# Editing an antibody against a grapevine UBN2 domain

The surface covered by this antibody was mostly helical, with a short stretch of loop at one edge and a mix of greasy and polar side chains across its face. It belonged to a UBN2 domain-containing protein from Vitis vinifera, possibly as one domain of a larger protein. The binder was an Fv, made of VH and VL chains.

Target sequence: MKENETIVEMITRFTDIVNGLKALGKTLKESEKVMKILRSLPSKWHTNVTAIQEAKDLTKLPMEELIGSLMTYEINLTKKL

Starting design: VH: QVQLQHSGGGLEQPGGSLRISCAASGFTVTDSSMSWVRQAPGKGLQWVSTIWSSGGSTHYADSVRGRFTVSRDTSKNMVYLQMNSLRVEDTALYYCVKSSLHENFWGQGTLVTVSS VL: DIQMTQSPATLSVSPGETVTLSCRASQSVLLLLAWYRHKAGQAPMILVSGASIRASGAPARFSGSGYGTEFTLTITSLQSEDFAVYYCLQFATSRSTFGQGTKVEVK

Predicted structure:
């Protein structure tokens, strides 16, 4: 578990993994990428993940909408400080 | 009132070493990713190095990998860039940067000149 | 590394005009793209992050859009401080890269 990992740091780590797999000739489906992001979130984000899952049909959730939602959530937490 | 104050720039010879520093106030340096960005004379911006908030992972541009080391000192709230085996092409204005999704803070920059 | 290509290289315009700057990535950067304005003698200023999120303190005349590999920054009603160099930055990978810059200059 990475302590204090931000959404951006998690997405960056994910992108490095996906790009590394692509360089080895392995391509993930978009749904696999979405699920990998959701599983990769630090535990402090689990309540937000549950809200996203309840509000979205995961089989139809585009990556852009997921990333946008996560970014908006992180910004809103920062504003409350 | 996030502030980033640079120090440690100057003139060095090729093959020499220099450490530049960035003193942070208004936040703790482990609360965000901290980056070094440089601009050589007449050139664009170039990302140099980042230390991540979580775990302190460090990452480097190819042009500096193996020669530069980014680090931080939480007790002094400082970020450092240790520059070894300096080359003339390392001559630049170096910025320390605190980044988040909706705001970004840059120090004033410190000049590093590498010449014979 | 992901290459970021900005266009045009130089744009000559008058104050008050609306302009659109482009940034293309060699592979997907999702939404993890920022735009900066850099005036000579000053530190760069972030305008937009997350492709379309206006940064705190950035004037409302700046807006960004895009996803994946193609991004734009739109500046409405150019002001005197907007004649500067603009950079896009991808931060989608651990090895961030800037575009080469677009210079916006007075006609």
């Amino acid at each position: 578990m990475k302590e204090n990992e931000t959404i951006v740091e998690m997405i960056t780590r994910f992108t490095d993994i996906v790009n590394g797999l692509k360089a080895l000739g392995k391509t993930l489906k978009e749904s696999e990428k979405v699920m990998k992001i959701l599983r990769s979130l630090p535990s402090k984000w689990h309540t937000n993940v549950t809200a996203i899952q309840e509000a979205k049909d995961l089989t139809k959730l585009p990556m852009e909408e997921l990333i946008g939602s996560l970014m908006t959530y992180e910004i809103n937490l920062t504003k409350k400080l | 009132q996030v502030q980033l104050q640079h120090s440690g720039g100057g003139l060095e010879q090729p093959g020499g070493s220099l450490r530049i520093s960035c003193a942070a106030s208004g936040f703790t340096v482990t609360d965000s990713s901290m980056s070094w960005v440089r601009q050589a004379p007449g050139k664009g911006l170039q990302w140099v190095s980042t230390i991540w908030s979580s775990g302190g992972s460090t990452h480097y541009a190819d042009s500096v990998r193996g020669r530069f080391t980014v680090s931080r000192d939480t007790s002094k709230n400082m970020v450092y860039l240790q520059m070894n085996s300096l080359r003339v092409e390392d001559t630049a204005l170096y910025y320390c940067v605190k980044s988040s999704l909706h705001e970004n803070f840059w120090g004033q920059g410190t000049l590093v000149t590498v010449s014979s | 590394d992901i290459q970021m290509t900005q266009s045009p290289a130089t744009l000559s315009v008058s104050p008050g005009e609306t302009v659109t700057l482009s940034c293309r990535a060699s592979q997907s950067v999702l939404l993890l793209l920022a735009w900066y304005r850099h005036k000579a003698g000053q530190a760069p200023m972030i305008l937009v992050s997350g492709a379309s999120i206006r940064a705190s303190g950035a004037p409302a005349r700046f807006s960004g859009s895009g996803y994946g590999t193609e991004f734009t920054l739109t500046i409405t009603s150019l002001q005197s401080e907007d004649f500067a160099v603009y950079y896009c930055l991808q931060f989608a990978t651990s090895r961030s890269t800037f575009g080469q810059g677009t210079k916006v200059e007075v006609k």

All structures and binding outcomes here came from computer prediction, and none was measured in an experiment. Numbering runs sequentially along each chain, without an antibody numbering scheme. Binder residues are marked VH or VL, and unmarked residues are the target's.

At the start, VH CDR-H2 met Asn4, Glu5, Glu9 and Thr12, while VL CDR-L3 hydrogen-bonded to Thr12, Thr15 and Asp16. The other contacts were largely packing, around Val8, Ile11, Ile67, Met71 and Ile75. A script chose the edits, applying each set to the best design so far, called the working design.

## Trial 1

VH G55S/VL L30E/VL L32H was predicted to rank below the working design and was dropped. VL His32 packed against Ile67 and Met71, giving up the leucine's contact with Ile11. VL Glu30 reached Ile67, and VL Ala92 lost its backbone hydrogen bond to Thr15. VH position 55 stayed off the target. Placing polar groups against a greasy patch may have been costly.

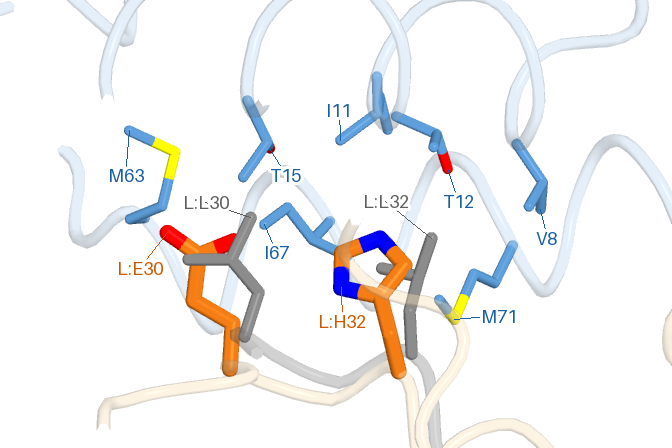
VL L32H and L30E near Ile11, Ile67 and Met71, with old side chains gray, new ones orange and target residues blue. The close-ups each come from a single predicted structure, whose polar contacts are dashed; the description keeps to bonds found in a majority of the models.

## Trial 2

Introducing VH S53H/VL L30F/VL F91D produced a predicted loss in binding, so the working design stayed. VL Phe30 gained packing on Ile11, Met63 and Ile67. However, VH His53 lacked the serine's side-chain hydrogen bond to Glu9, VL Asp91 gave up the phenylalanine's contact with Val8, and VL Ser94 lost its backbone bond to Asp16. These losses plausibly outweighed the new packing.

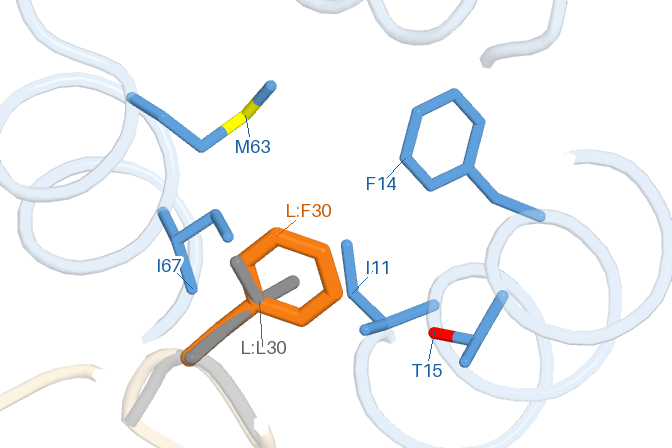
VL L30F beside Ile11, Met63 and Ile67.

## Trial 3

For VL L32I/VL A92P, the computed verdict was a loss, and neither edit was kept. VL Ile32 added contacts with Val8 and Met71, but VL Pro92 no longer hydrogen-bonded to Thr15, and VL Ser94 let go of Asp16. Proline restricts the backbone and has no amide hydrogen, so it may have disturbed the bonding along CDR-L3.

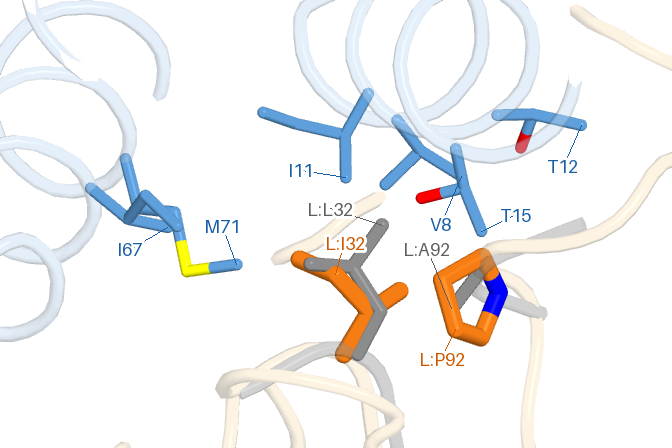
VL L32I and A92P among Val8, Ile11, Thr15 and Met71.

## Trial 4

With VH S54T/VL A92L, predicted binding was about unchanged, and the working design stood. VH Thr54 added packing on Lys2 and hydrogen bonds to the backbone of Asn4 and Glu5. VL Leu92 packed on Thr15, but its backbone bond moved to Thr12, and VL Ser94 lost its backbone bond to Asp16. The gains and losses may have cancelled.

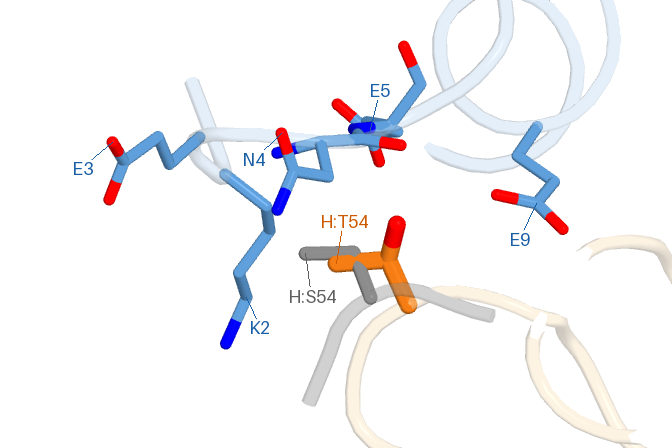
VH S54T beside Lys2, Asn4 and Glu5.

## Trial 5

Incorporating VH H102P/VL I53F raised predicted affinity, and the variant became the working design. VL Phe53 kept the isoleucine's contacts with Met71 and Ile75 and added Thr72. VH Pro102 held Ile75 but gave up Thr78, while VH Leu101 left Glu74. A broad ring may have covered this helix better, and proline may have steadied CDR-H3, though neither edit was tested alone.

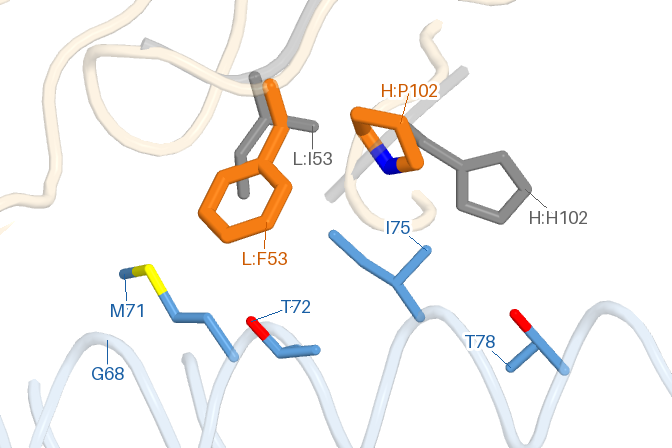
VL I53F and VH H102P along Met71, Thr72, Ile75 and Thr78.

## Trial 6

VH S54G/VL R95L ranked above the working design in the prediction and was carried forward. VH Gly54 only grazed Asn4, where serine had packed on Asn4 and Glu5. VL position 95 had no lasting target contact as either arginine or leucine. The contacts did not explain the gain, which might have come from loop shape.

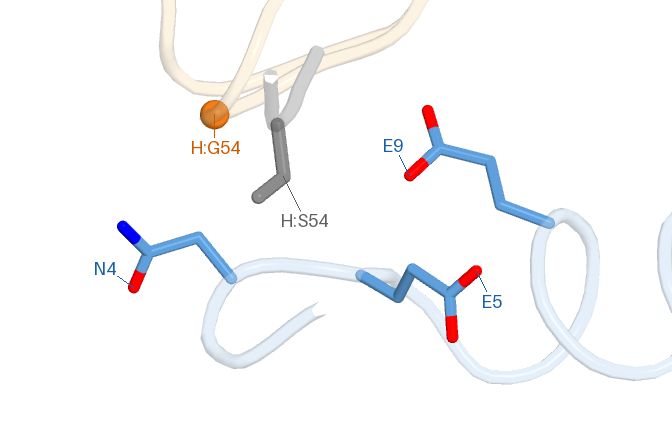
VH S54G near Asn4, Glu5 and Glu9.

## Trial 7

Introducing VH S32A/VH E103D made no real difference to predicted binding, and the edits were set aside. VH Ser32 had only brushed Glu9, and neither new residue engaged the target steadily. VH Leu101 slipped off Val8 and VL Leu30 off Ile67, apparently at little cost.

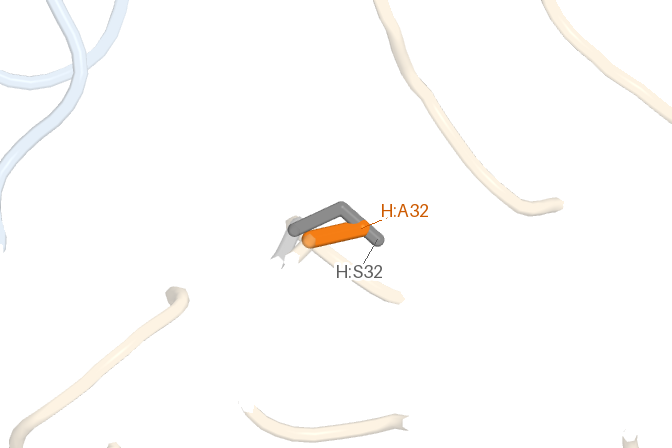
VH S32A, with no target residue close enough to draw.

## Trial 8

The computed verdict on VH W52N/VH L101V/VL L32R was a large loss, and the set was discarded. The model could not place the antibody with confidence, so the new contacts were unknown. Previously, VH Trp52 had lain across Glu9, Thr12 and Arg13, VH Leu101 across Val8, Met71 and Ile75, and VL Leu32 against Ile11 and Met71. Shrinking two packing residues while adding a charge at a greasy site probably removed too much support.

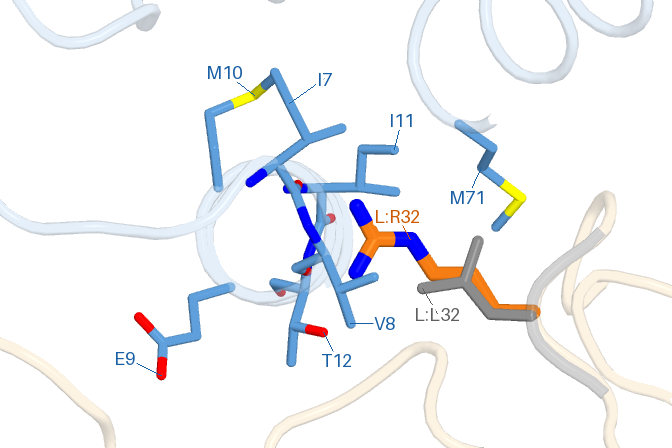
VL L32R laid onto the earlier design's pose, near Val8, Ile11 and Met71.

## Trial 9

The binder next received VH E103D/VH N104E/VL L30Y, and predicted binding improved, making this the working design. VL Leu30 had packed only on Ile67, whereas tyrosine also reached Thr15 and Met63. Its ring and hydroxyl seemed suited to a spot where greasy and polar surface met. Neither VH position contacted the target steadily, so the tyrosine was the most visible explanation, although it was not isolated.

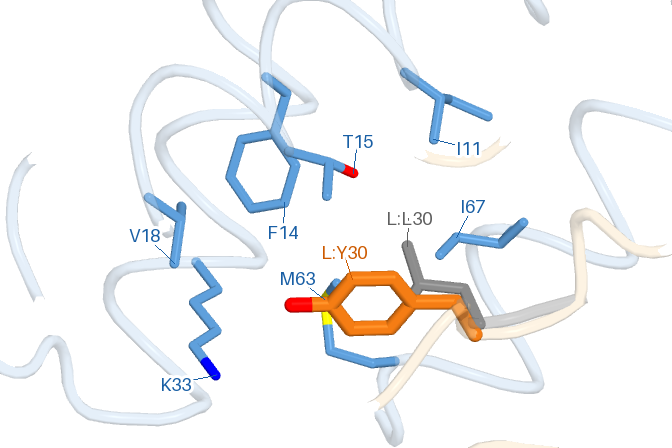
VL L30Y beside Thr15, Met63 and Ile67.

## Trial 10

Incorporating VH W52Y/VL L32F sharply reduced predicted affinity, and both edits were dropped. VH Tyr52 kept Glu9 and hydrogen-bonded to Thr12, but lost the tryptophan's packing on Thr12 and Arg13. VL Phe32 added Val8 and Ile67 to its contacts. Meanwhile, VH Ser53 lost its bond to Asn4, VH Leu101 left Val8, and VL Tyr30 left Thr15. The smaller ring at one site or the bulkier residue at the other may have unsettled the fit.

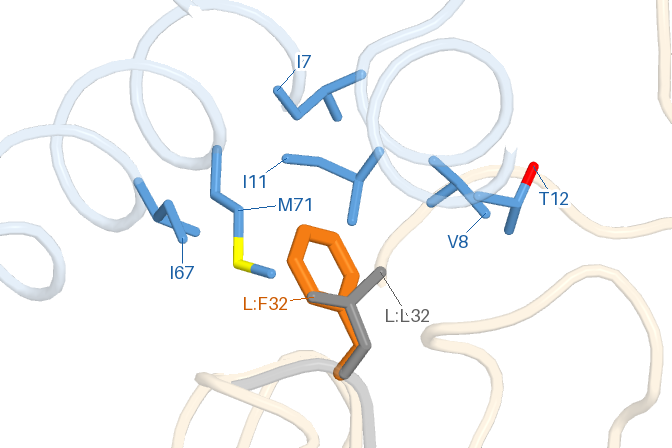
VL L32F among Val8, Ile11, Ile67 and Met71.

## Trial 11

The prediction placed VH L101W/VL F53N below the working design, which stayed as it was. VH Trp101 kept the leucine's contacts, added Glu74 and hydrogen-bonded to the Met71 backbone. VL Asn53, however, only skimmed Ile75, where phenylalanine had covered Met71, Thr72 and Ile75. VL Leu31 also lost Met71. Uncovering this largely hydrophobic stretch was a likely cause.

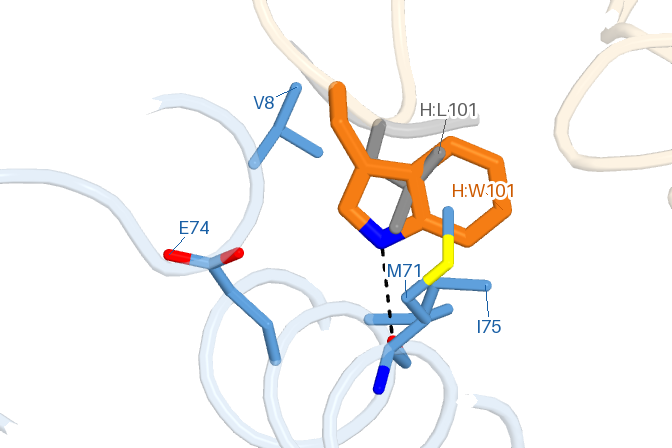
VH L101W against Val8, Met71, Glu74 and Ile75.

## Trial 12

Introducing VH S53G/VL L31F/VL L32N produced a large predicted loss, and nothing was retained. No reliable binding arrangement emerged. The edits removed the VH Ser53 hydroxyl that had bonded to Glu9, enlarged VL Leu31 where it met Glu64, Ile67 and Met71, and made VL position 32 polar beside Ile11. Any of these could have contributed.

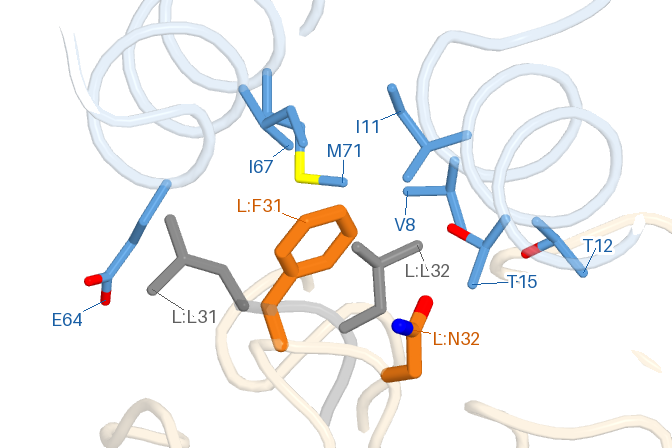
VL L31F and L32N near Ile11, Glu64, Ile67 and Met71.

## Trial 13

For VH S100G/VH E104D, the computed verdict was neutral, so the working design was kept. Glycine gave up the serine's faint touch on Thr78, and VH position 104 remained away from the target. VH Leu101 lost Val8, as in trial 7, again suggesting that this contact was dispensable.

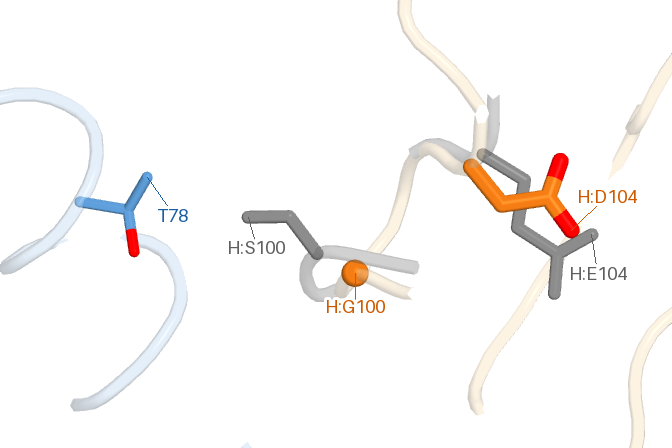
VH S100G and E104D, shown with Thr78.

## Trial 14

With VH P102H/VL T93S/VL S96P, predicted binding declined steeply, and the edits were abandoned. The model found no convincing placement. VH Pro102 had packed on Ile75, VL Thr93 had lightly touched the helix from Thr12 to Asn19, and VL Ser96 had made no lasting contact. Histidine at VH position 102 had been compatible with the starting complex, so the new CDR-L3 proline was a reasonable suspect, though unproven.

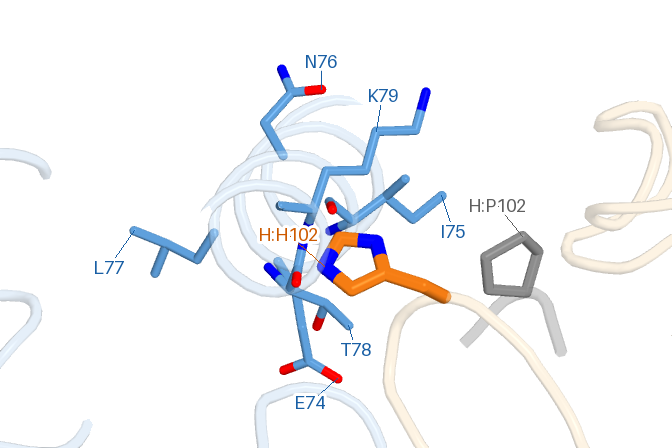
VH P102H laid onto the earlier design's pose, near Glu74, Ile75 and Thr78.

## Trial 15

Incorporating VH G54D/VL G50D greatly lowered predicted affinity, and the pair was discarded. The complex could not be modelled confidently. VH Gly54 had just reached Asn4, and VL Gly50 had just reached Met71. Aspartate may have been repelled by Glu5 and Glu9 at the first site, or left with its charge against hydrophobic surface at the second.

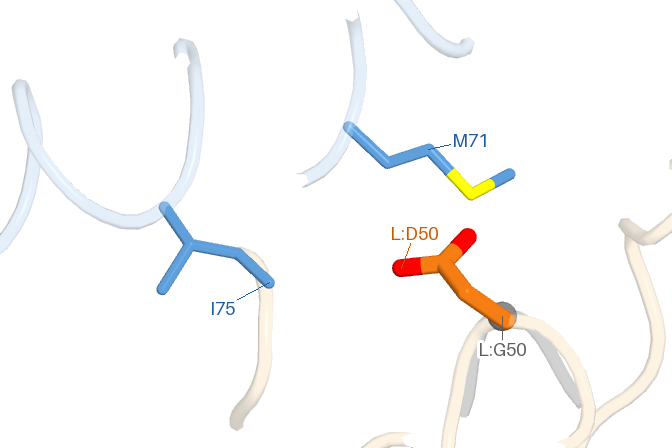
VL G50D laid onto the earlier design's pose, near Met71 and Ile75.

## Trial 16

VL Y30L/VL S94G ranked below the working design in the prediction and was not kept. VL Leu30 retained Ile67 but lost Thr15 and Met63. VL Gly94 preserved the backbone bond to Asp16, but had no hydroxyl for the side-chain bond. The result fitted a useful role for the tyrosine, the serine or both.

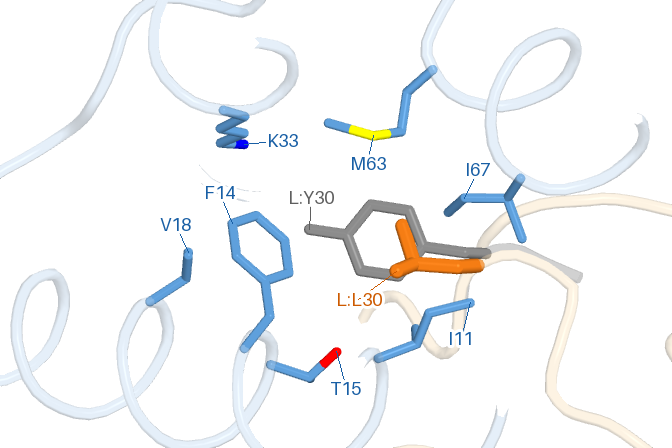
VL Y30L near Thr15, Met63 and Ile67.

## Trial 17

Introducing VH G54Y/VH P102F caused a large drop in predicted binding, leaving the working design in place. No dependable model of the complex resulted. Bulky rings replaced a glycine near Asn4 and a proline on Ile75. Crowding or altered loop shapes were possible causes, since the smaller serine and threonine had been accommodated at VH position 54, and histidine at VH position 102.

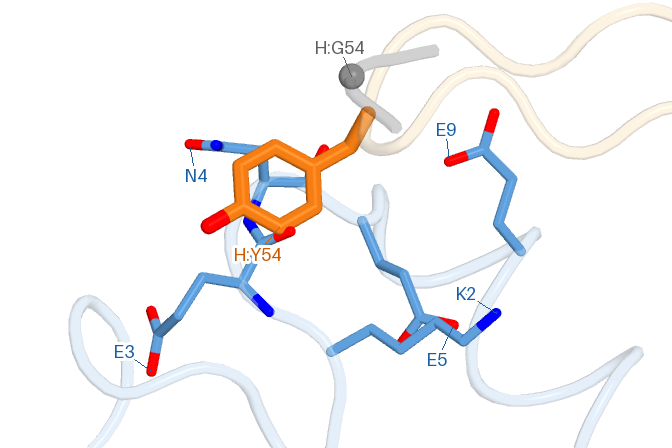
VH G54Y laid onto the earlier design's pose, near Asn4, Glu5 and Glu9.

## Trial 18

The computed verdict on VH S33G/VL L31N was a large loss, and the edits were dropped. VH Ser33 by then only grazed Glu9, as did its replacement. VL Asn31 barely reached Ile67, Gly68 and Met71, where leucine had packed on Glu64, Ile67 and Met71. VL Leu32 also lost Met71, and VH Leu101 lost Val8. The weakened hydrophobic packing seemed the likelier cause.

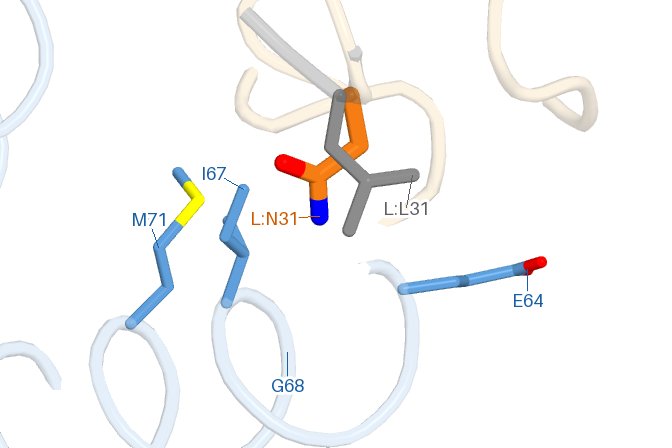
VL L31N beside Glu64, Ile67, Gly68 and Met71.

## The final design

The best design overall came from trial 9 and carried VH S54G/H102P/E103D/N104E and VL L30Y/I53F/R95L. Its predicted binding was far better than that of the start, although the modelled interface was only moderately confident.

Final design: VH: QVQLQHSGGGLEQPGGSLRISCAASGFTVTDSSMSWVRQAPGKGLQWVSTIWSGGGSTHYADSVRGRFTVSRDTSKNMVYLQMNSLRVEDTALYYCVKSSLPDEFWGQGTLVTVSS VL: DIQMTQSPATLSVSPGETVTLSCRASQSVYLLLAWYRHKAGQAPMILVSGASFRASGAPARFSGSGYGTEFTLTITSLQSEDFAVYYCLQFATSLSTFGQGTKVEVK

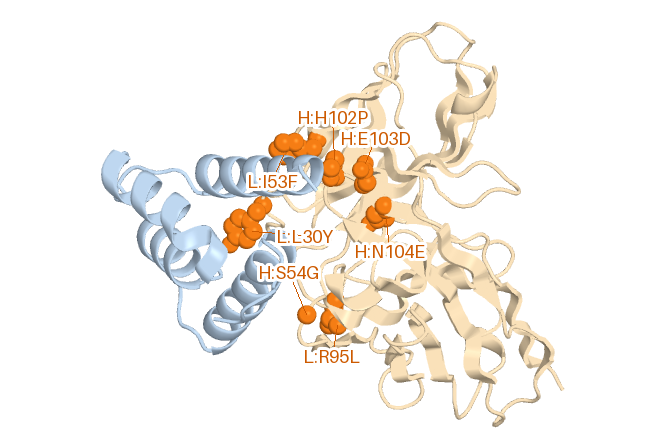
The final complex, with the target pale blue, the binder pale orange and side chains that differ from the start as orange spheres.

## What this target wants from a binder

The predictions favored hydrophobic cover over Val8, Ile11, Met63, Ile67, Met71 and Ile75. Leucines at VL positions 31 and 32 and VH position 101 supplied the middle, with VL Phe91 on Val8. Rings suited the edges: VL Tyr30 toward Thr15 and Met63, and VL Phe53 and VH Pro102 toward Ile75.

On the polar side, the predictions favored keeping the broad ring of VH Trp52 across Glu9, Thr12 and Arg13. Small hydroxyl side chains served at VH Ser53, facing Asn4 and Glu9, and at VL Ser94, facing Asp16. The better designs also kept the CDR-L3 backbone bonds to Thr12, Thr15 and Asp16, and a small residue at VH position 54.

The predictions disfavored variants with polar or charged side chains on the greasy patch, new prolines in CDR-L3, or aspartates replacing the glycines at VH position 54 and VL position 50. Every variant that replaced VL Leu32 fared worse, even when it gained contacts there. Because edits always came in groups, these preferences remain inferences about the individual positions.